Engineer: One lysine stands out on this target, a DUF1830 domain-containing protein from Pleurocapsales: a positive charge on a strand, right beside a greasy valine. How does the starting antibody meet it? Here are the sequences.

Target: MCALDRSVATPSDFQLLCFYINATSRIQVIRITNIPNFHWEKVILPGQKLLFETVADAQLEIHTSQNGANVIADVIPCQQLRVTEEKLKFTK
Starting antibody, HC and LC: VH: QVQLVQSGAEVRKPGASVTVSCKTSGYTFTGYLVVWVRQAPGQGLEWMGVIDTDDGSTYFAQKFKGRVTLTRDTSTSTVFMELSSLRSDDTAIYYCARAHVSIYGGDVVLKFDFWGQGTLVTVSS VL: DIVMTQSPLSLPVTPGEAASISCRSSQSLRSKNENPVLDWYLQKPGQSPQLLIYLISNRATGVPHRFSGSGSGTEFTLKISRVEAEDVGVYYCMQVYDEPTFGQGTKVEIK

Folding the sequences together gives this model.
């Protein structure tokens, strides 16, 4: 089940539609802390998909416990998670 | 005061299903996960799975995939655990517990800080 | 699955003596940030489990200072500096590095 979360609302230049999936077998906490007056945090279970809105400069932090190779990146710019309405139709 | 109150003891025959409820109070229901842990007679603790009460997402221990279902009702702050295709070795006390998720030093920490009183499920022919 | 092995399985103690419980994991629990992901639970007779220690060494709210935890990698220890009558029960370690798994339990009882 996807959840939408909203940052500070502005004209369309400041809204991205983003998609994230926890493709690991571990519980994650993802959050955005780099945007003024916005604090957003969500627990993402293994296999869980999330659709969310944010601003162009947002960076998604990925927190998980993992030791060894294939370490998940700590931070992903939300621009890299951007999807369109057409791509959204296929994410279900 | 945080409280998790479970439904009463159940008796089932092999092959049946059982549902145990876990009603929570004293905290914001959707702000914490709920886990299920069981304990067979004379045995240790065994984690079964977790539900995120905010969005209904679930994750199950591999042993129980396909047989366990977790659901919640946010209007009553209640979680339900259903175990299907029961076998005699499913006889156990079933516990729900609140799970606090936090970040410590960049790692996700999961701790089961408040527990229900337990529900005995007996599976016998 | 990560297997957690506790020793001893039974630990009779005299009140006022120290107690030490060992927990060993089948693989390292060391995180990338060196924070161990191991907890301890106590189940008193006839009661539900209760959180005692989280992240190796942090006492849960209301847990007396006589309880302390230590360890790293694959070896972890819970110590009770002076056992009291209310400390009887079964102690479980649990890893949360991956799918949660418990040790088999250590029964502490007064002799």
């Amino acid at each position: 089940m996807c959840a939408l979360d909203r940052s500070v609302a502005t004209p369309s230049d400041f809204q991205l539609l983003c998609f994230y999936i926890n493709a690991t077998s571990r519980i994650q906490v993802i959050r955005i802390t780099n945007i003024p007056n916005f604090h957003w945090e969500k627990v993402i279970l293994p296999g869980q998909k999330l659709l969310f809105e944010t601003v162009a400069d947002a960076q998604l932090e990925i927190h998980t416990s993992q030791n060894g190779a294939n370490v998940i990146a700590d931070v992903i710019p939300c621009q890299q998670l951007r999807v369109t309405e057409e791509k959204l139709k296929f994410t279900k | 005061q945080v409280q998790l109150v479970q439904s009463g003891a159940e008796v089932r025959k092999p092959g049946a299903s059982v549902t145990v409820s876990c009603k929570t109070s004293g905290y914001t229901f959707t702000g914490y996960l709920v886990v299920w842990v069981r304990q067979a007679p004379g045995q240790g603790l065994e984690w079964m799975g977790v539900i995120d009460t905010d969005d209904g997402s679930t994750y199950f221990a591999q042993k129980f995939k396909g047989r366990v279902t977790l659901t919640r009702d946010t209007s009553t702050s209640t979680v339900f655990m259903e175990l299907s295709s029961l076998r005699s070795d499913d006889t156990a006390i079933y516990y729900c517990a609140r799970a606090h998720v936090s970040i410590y030093g960049g790692d996700v920490v999961l701790k089961f800080d408040f527990w229900g009183q337990g529900t005995l499920v007996t599976v016998s022919s | 699955d990560i297997v957690m092995t506790q020793s001893p399985l039974s630990l009779p103690v005299t009140p006022g003596e120290a107690a030490s419980i060992s927990c060993r994991s089948s693989q390292s629990l060391r995180s990338k940030n060196e924070n161990p992901v191991l907890d301890w639970y106590l189940q008193k007779p006839g009661q539900s489990p209760q959180l005692l220690i989280y992240l190796i060494s942090n006492r849960a709210t209301g847990v007396p200072h006589r309880f302390s935890g230590s360890g790293s990698g694959t070896e972890f220890t819970l110590k009770i500096s002076r056992v009291e009558a209310e400390d009887v029960g079964v102690y479980y370690c649990m890893q949360v590095y991956d799918e949660p798994t418990f040790g088999q339990g250590t029964k502490v009882e007064i002799k």

Analyst: That lysine is K42, and the valine is V43; numbers run sequentially along each chain. In the starting model, HC D55 forms a salt bridge with target K42 while HC L33 packs against target V43. CDR-H3 covers target V29, R31 and H63, and LC Y97 reaches the loop around target N67. Structures and verdicts alike are computed, not measured: each call on binding is a prediction drawn from a modeled interface. Only a variant predicted to beat the parent sequence replaces it.

Engineer: Start with HC L33D in CDR-H1, HC Y59R in CDR-H2 and LC D98G in CDR-L3. Is this variant a tighter or a looser binder than the parent sequence?

Analyst: Much looser, by prediction. In the parent, L33 packs on target V43, Y59 covers target L45 and P46, and D98 lightly touches target S25 and R26. With the edits, the model finds no reliable placement, so there are no new contacts to read. One likely problem is a charged D facing hydrophobic V43, but the three edits can't be separated.

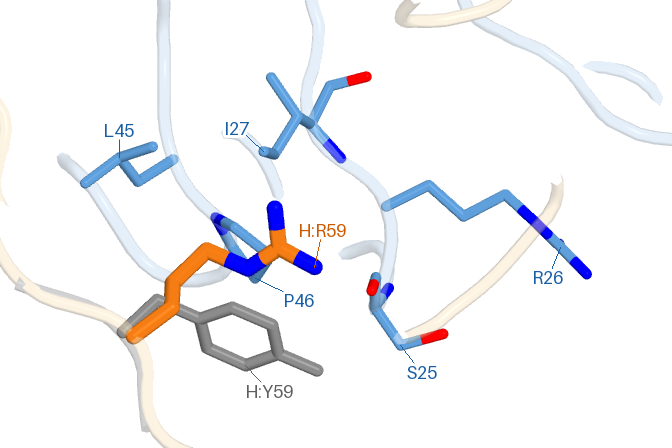
HC Y59R laid onto the parent's pose near target S25, R26, I27, L45 and P46, with the old side chain gray, the new one orange and the target's residues blue. Here and below, any dashes link polar atoms that lie close in one sampled model; a bond that most other predictions lack is treated as absent in the text.

Engineer: Now two edits in CDR-H3, HC G106N and HC V108S. Is the pair neutral as far as binding goes?

Analyst: No, it's predicted to be strongly detrimental. V108 packs on target Q28, V29, H63 and T64, while G106 only grazes H63 and T64. The variant has no dependable pose. S is smaller and more polar than V, which probably suits the V29 side of that pocket poorly, though G106N may share the blame.

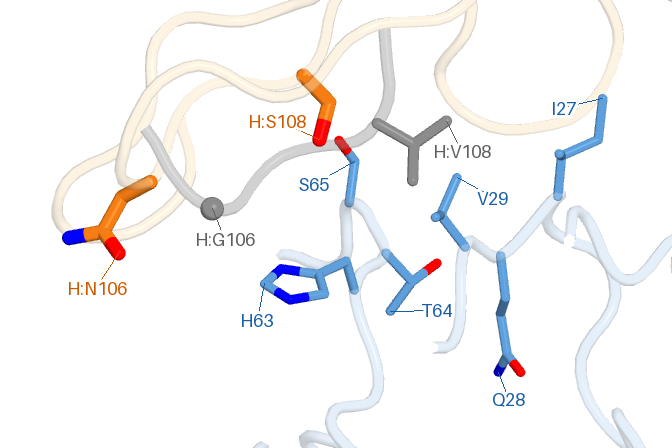
HC V108S and HC G106N laid onto the parent's pose, with target I27, Q28, V29, H63, T64 and S65.

Engineer: Next, HC G105D in CDR-H3 with LC R30Q in CDR-L1. Is this variant an upgrade?

Analyst: No, a downgrade in the predictions, though not a collapse. Position 105 has no lasting contact with the target before or after. R30 has a marginal contact with target N67, and Q30 loses it. Elsewhere, HC D52 gains an H-bond to target Q48, but HC D55 loses its salt bridge with target K42. That lost charge pairing may explain the drop; the contacts don't show which edit causes it.

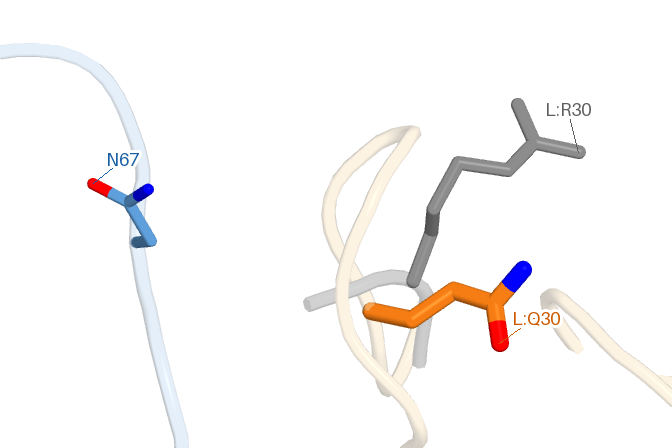
LC R30Q beside target N67.

Engineer: Back to CDR-H2 for HC S57D and HC Y59G, plus LC K32R in CDR-L1. Does this variant sacrifice binding strength?

Analyst: Yes, a great deal of predicted strength is sacrificed. S57 H-bonds to target Q48 and packs on it, Y59 packs on target L45 and P46, and K32 forms a salt bridge with target D74. None of the replacements can be placed confidently. G has no side chain to replace the tyrosine's packing, a plausible cause, but not one this trio isolates.

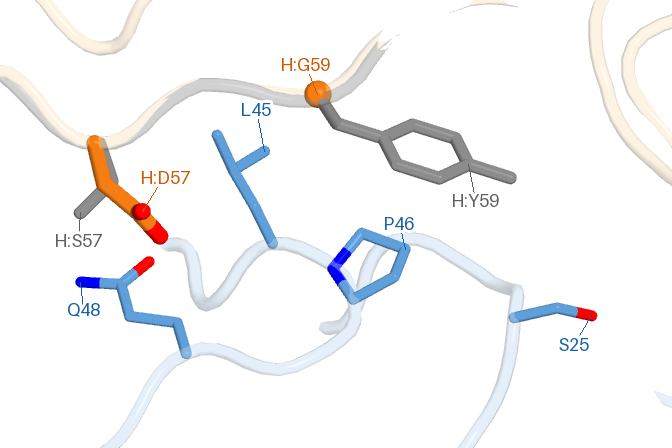
HC S57D and HC Y59G laid onto the parent's pose, near target S25, L45, P46 and Q48.

Engineer: HC L33E and HC S57A, then. Would they disrupt binding to the target?

Analyst: Yes, severe disruption is predicted, again without a trustworthy pose. The parent's L33 sits on target V43, and its S57 holds target Q48 by an H-bond and packing. E probably fails at V43 for the same reason suggested for D: it brings charge to a greasy contact. A57 also lacks the hydroxyl of S, so both edits remain suspects.

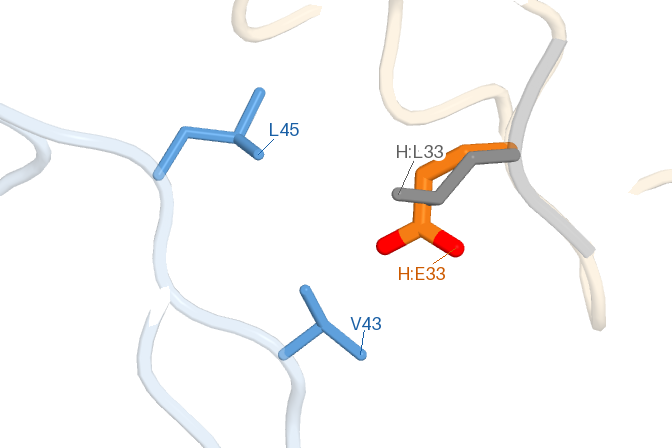
HC L33E laid onto the parent's pose, with target V43 and L45.

Engineer: What about HC V50A in CDR-H2, HC I103V in CDR-H3 and LC Y97F in CDR-L3? Is the variant tighter or looser than the parent sequence?

Analyst: Far looser, the model predicts. V50 packs on target L45, and I103 on target V29, R31 and H63. Y97 packs on target R26, Q66 and N67, H-bonds through its side chain to the backbone of N67, and uses its own backbone to H-bond R26. No confident placement survives the edits. F keeps the aromatic ring but lacks the hydroxyl, so it can't make that side-chain H-bond; how much this matters next to the two trimmed side chains is unknown.

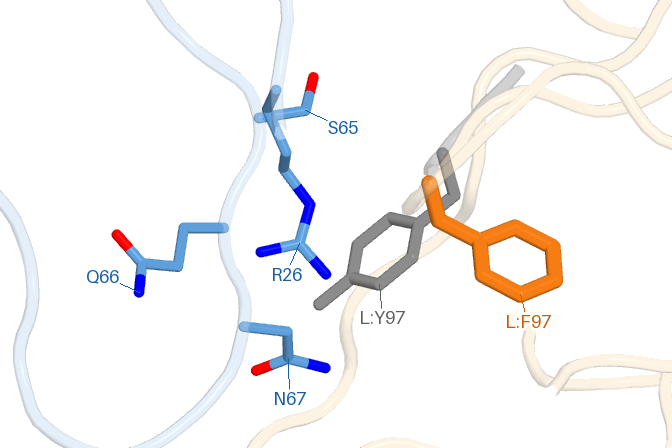
LC Y97F laid onto the parent's pose, with target R26, S65, Q66 and N67.

Engineer: Take HC V50I, HC I103D and HC D107T, the last two in CDR-H3. Is this a neutral change?

Analyst: No, a detrimental one by prediction, though the loss is smaller than the last. V50 and I103 start with the packing just described, and D107 merely brushes target T64 and S65. The new contacts can't be read with confidence. Putting a charged D where I103 packs on V29 is a likely weakness, but the other two edits aren't ruled out.

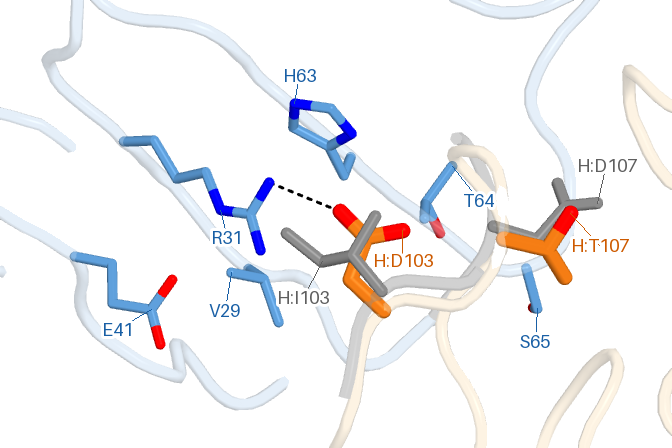
HC I103D and HC D107T among target V29, R31, E41, H63, T64 and S65.

Engineer: HC D52N in CDR-H2, HC I103L in CDR-H3 and LC V96T in CDR-L3. Is this variant an upgrade?

Analyst: Yes, a predicted upgrade, and it becomes the parent sequence. D52 has only slight contact with target K42, V43 and L45; N52 H-bonds through its side chain to the backbone of V43. L103 keeps I103's packing on V29, R31 and H63, and position 96 has no steady contact either way. The new H-bond is the clearest visible gain, so it may contribute, but the credit belongs to the set.

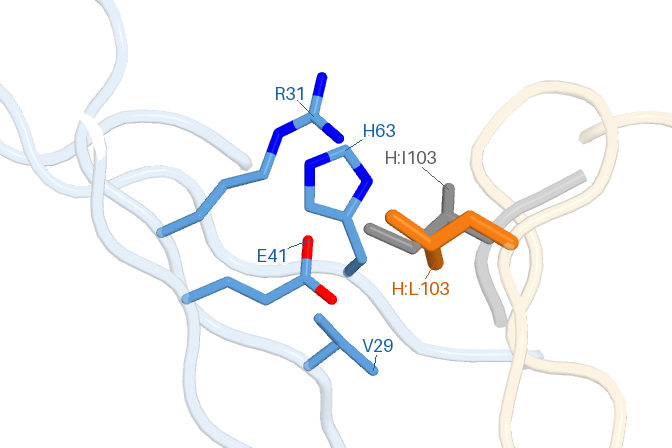
HC I103L beside target V29, R31, E41 and H63.

Engineer: On that new parent, LC K32S in CDR-L1 and LC N58K in CDR-L2. Do they sacrifice binding strength?

Analyst: No, predicted strength is about the same, so the parent stays. In this parent K32 no longer pairs with D74 and only skims target N67. S32 H-bonds to the backbone of N67 and packs on target A69, while position 58 makes no steady contact. HC V108 also gains a backbone-to-backbone H-bond with target T64, but LC Y97 stops packing on target S65. Gains and losses may offset each other.

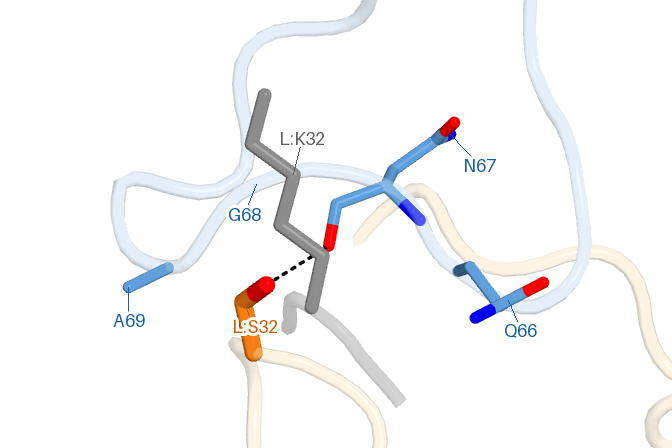
LC K32S, with the old binder laid onto the new pose, near target Q66, N67, G68 and A69.

Engineer: HC L33D returns, this time with HC V108I. Would this pair disrupt binding?

Analyst: Yes, heavily, according to the predictions. L33 still packs on target V43. V108 packs on target Q28, V29, H63 and T64, and its backbone H-bonds to target S65. Neither replacement gets a reliable pose. The charge at V43 is again a reasonable suspect, while I108 is bulkier than V and could be crowded; this pair doesn't tell them apart.

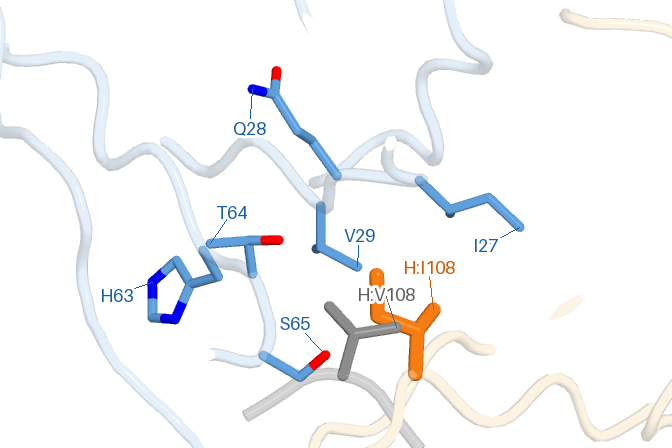
HC V108I with target I27, Q28, V29, H63, T64 and S65.

Engineer: Two CDR-H3 edits: HC D107T, seen once before, and HC L110E. Tighter or looser than the parent sequence?

Analyst: Tighter, by prediction, and this variant becomes the parent. D107 has only a passing contact with target T64 and S65, whereas T107 packs on S65. Position 110 lightly touches target I27 before and after. Around them, HC V108 gains a backbone-to-backbone H-bond with T64, LC V37 packs on S65, and LC T96 H-bonds to S65 through its backbone. V108's packing on Q28 and LC Y97's on S65 are lost. Closer engagement of S65 probably helps, but the edits aren't tested apart.

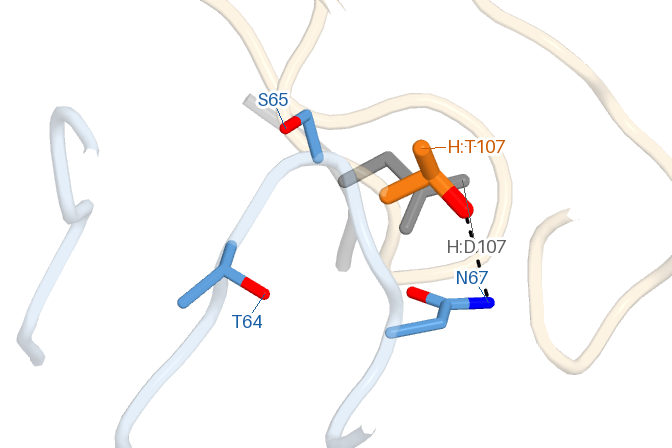
HC D107T near target T64, S65 and N67.

Engineer: From there, HC S57I, HC E110V and LC Y97T. Is the combination neutral?

Analyst: No, it's predicted to be detrimental. S57's H-bond to target Q48 gives way to I57 packing on L45 and Q48. V110 touches I27 as lightly as E110 did. Y97 packs on target Q66 and H-bonds through its backbone to S65 and Q66; T97 keeps backbone H-bonds, now to R26 and S65, but not the packing. LC T96 also loses its backbone H-bond to S65. Less polar pairing at Q48 may be part of the cost.

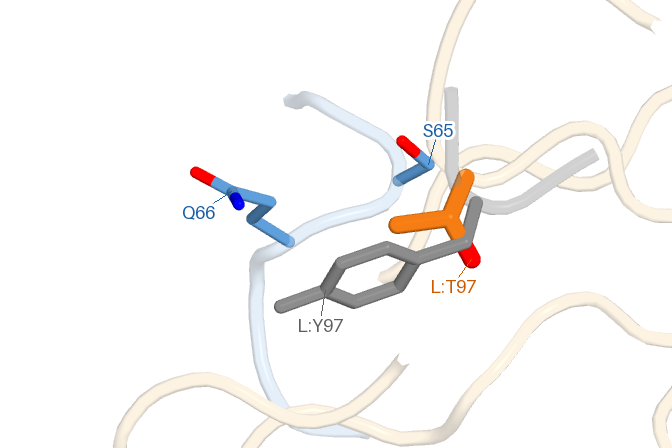
LC Y97T beside target S65 and Q66.

Engineer: HC D55I, LC S31I and LC D98L put three greasy side chains in place of polar ones. An upgrade?

Analyst: No, a steep downgrade in the predictions. D55 loses its salt bridge with target K42 and its H-bond to Q48, leaving I55 packed on Q48. S31 packs on target Q66, but I31 hardly reaches it. D98's H-bond to target S25 becomes a faint contact with R26. HC N52 gains an H-bond to Q48 and LC Y97 packs on R26, yet backbone H-bonds from LC T96 to S65 and from Y97 to Q66 disappear. An uncharged I can't pair with K42, which likely hurts, though not necessarily alone.

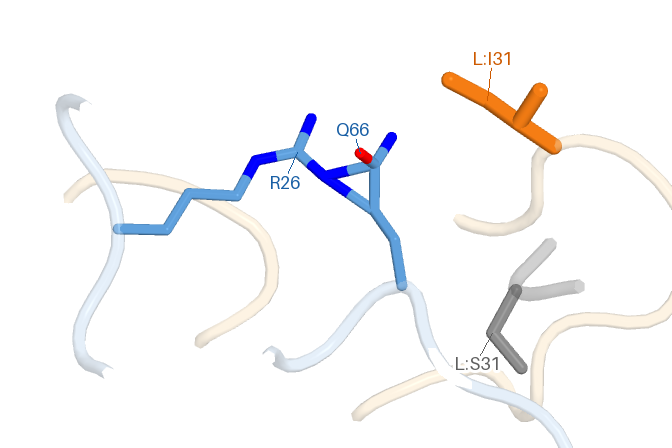
LC S31I, with the old binder laid onto the new pose, near target R26 and Q66.

Engineer: HC S57I again, now with HC E110L. Does that sacrifice binding strength?

Analyst: Yes, some predicted strength is sacrificed. I57 again trades the H-bond to target Q48 for packing on L45 and Q48, while L110 packs on target I27, which E110 only grazes. The added greasy contact doesn't rescue the variant. Losing the polar link to Q48 fits both S57I results, but an edit at 110 accompanies it each time.

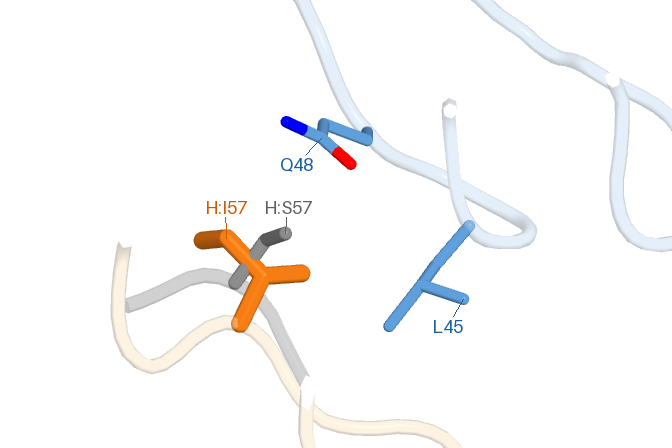
HC S57I beside target L45 and Q48.

Engineer: HC L33V, HC G106A and LC N33R. Would these disrupt binding?

Analyst: Yes, a large disruption is predicted, and the whole pose shifts. V33 has no steady contact where L33 packed on target V43. G106's backbone H-bond to target H63 is gone, with A106 now just skirting R82 and K87. LC N33's slight contact with N67 becomes an equally slight one with D74 for R33. HC D55's salt bridge with K42, HC S57's H-bond to Q48 and LC V37's packing on S65 also go. V is shorter than L, which may weaken the hold on V43, but the shift can't be pinned on one edit.

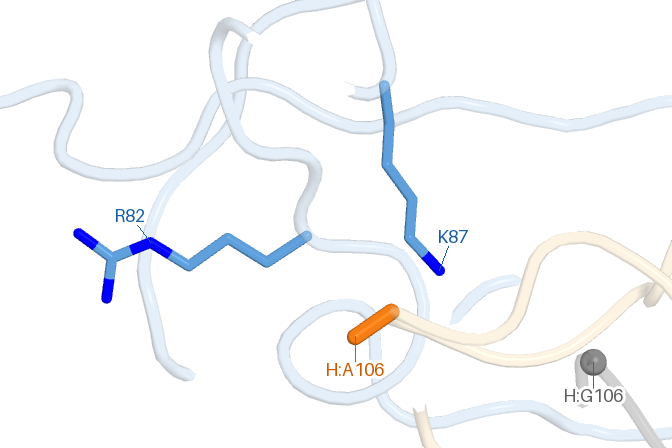
HC G106A, with the old binder laid onto the new pose, near target R82 and K87.

Engineer: So which sequence comes out best overall?

Analyst: The one carrying HC D52N, I103L, D107T and L110E with LC V96T. It is predicted to bind far better than the start, with moderate confidence in its modeled interface.

Best design, HC and LC: VH: QVQLVQSGAEVRKPGASVTVSCKTSGYTFTGYLVVWVRQAPGQGLEWMGVINTDDGSTYFAQKFKGRVTLTRDTSTSTVFMELSSLRSDDTAIYYCARAHVSLYGGTVVEKFDFWGQGTLVTVSS VL: DIVMTQSPLSLPVTPGEAASISCRSSQSLRSKNENPVLDWYLQKPGQSPQLLIYLISNRATGVPHRFSGSGSGTEFTLKISRVEAEDVGVYYCMQTYDEPTFGQGTKVEIK

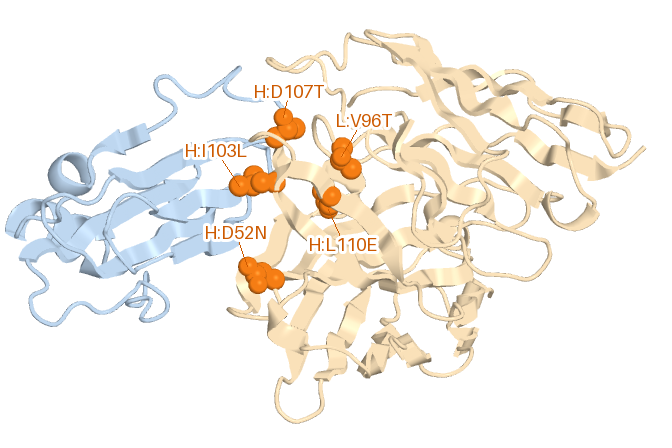
The whole final complex, target pale blue and binder pale orange, with the side chains that differ from the start as orange spheres.

Engineer: What does this target want from a binder, then?

Analyst: The predictions favor a greasy center with polar contacts around it. At HC 33, keep L against target V43: D, E and even V appear only in variants that fall far behind. HC V50 belongs on L45, and HC Y59 on the L45 and P46 patch. At HC 103, L or I suits V29, R31 and H63, while D looks risky. HC V108 is best left alone, since both S and I sit in heavily losing sets.

Around that center, acids should face K42. HC D55 does so throughout the parents, and HC D54 joins it in the final model. HC S57 suits Q48 as a small polar residue; D, A and I all come with losses. HC N52 adds an H-bond to V43's backbone. Near S65, the predictions favor T at HC 107, although the same edit also sits in a losing set. LC Y97 is worth keeping for its packing on Q66, and LC D98 for its H-bond to S25. LC 32 seems more forgiving, as S there roughly holds even.

Avoid charge against V43, greasy replacements at the K42 and Q48 contacts, and casual changes at HC G106. Most of these edits were tried in company, so treat each position as a strong hint, not an isolated proof.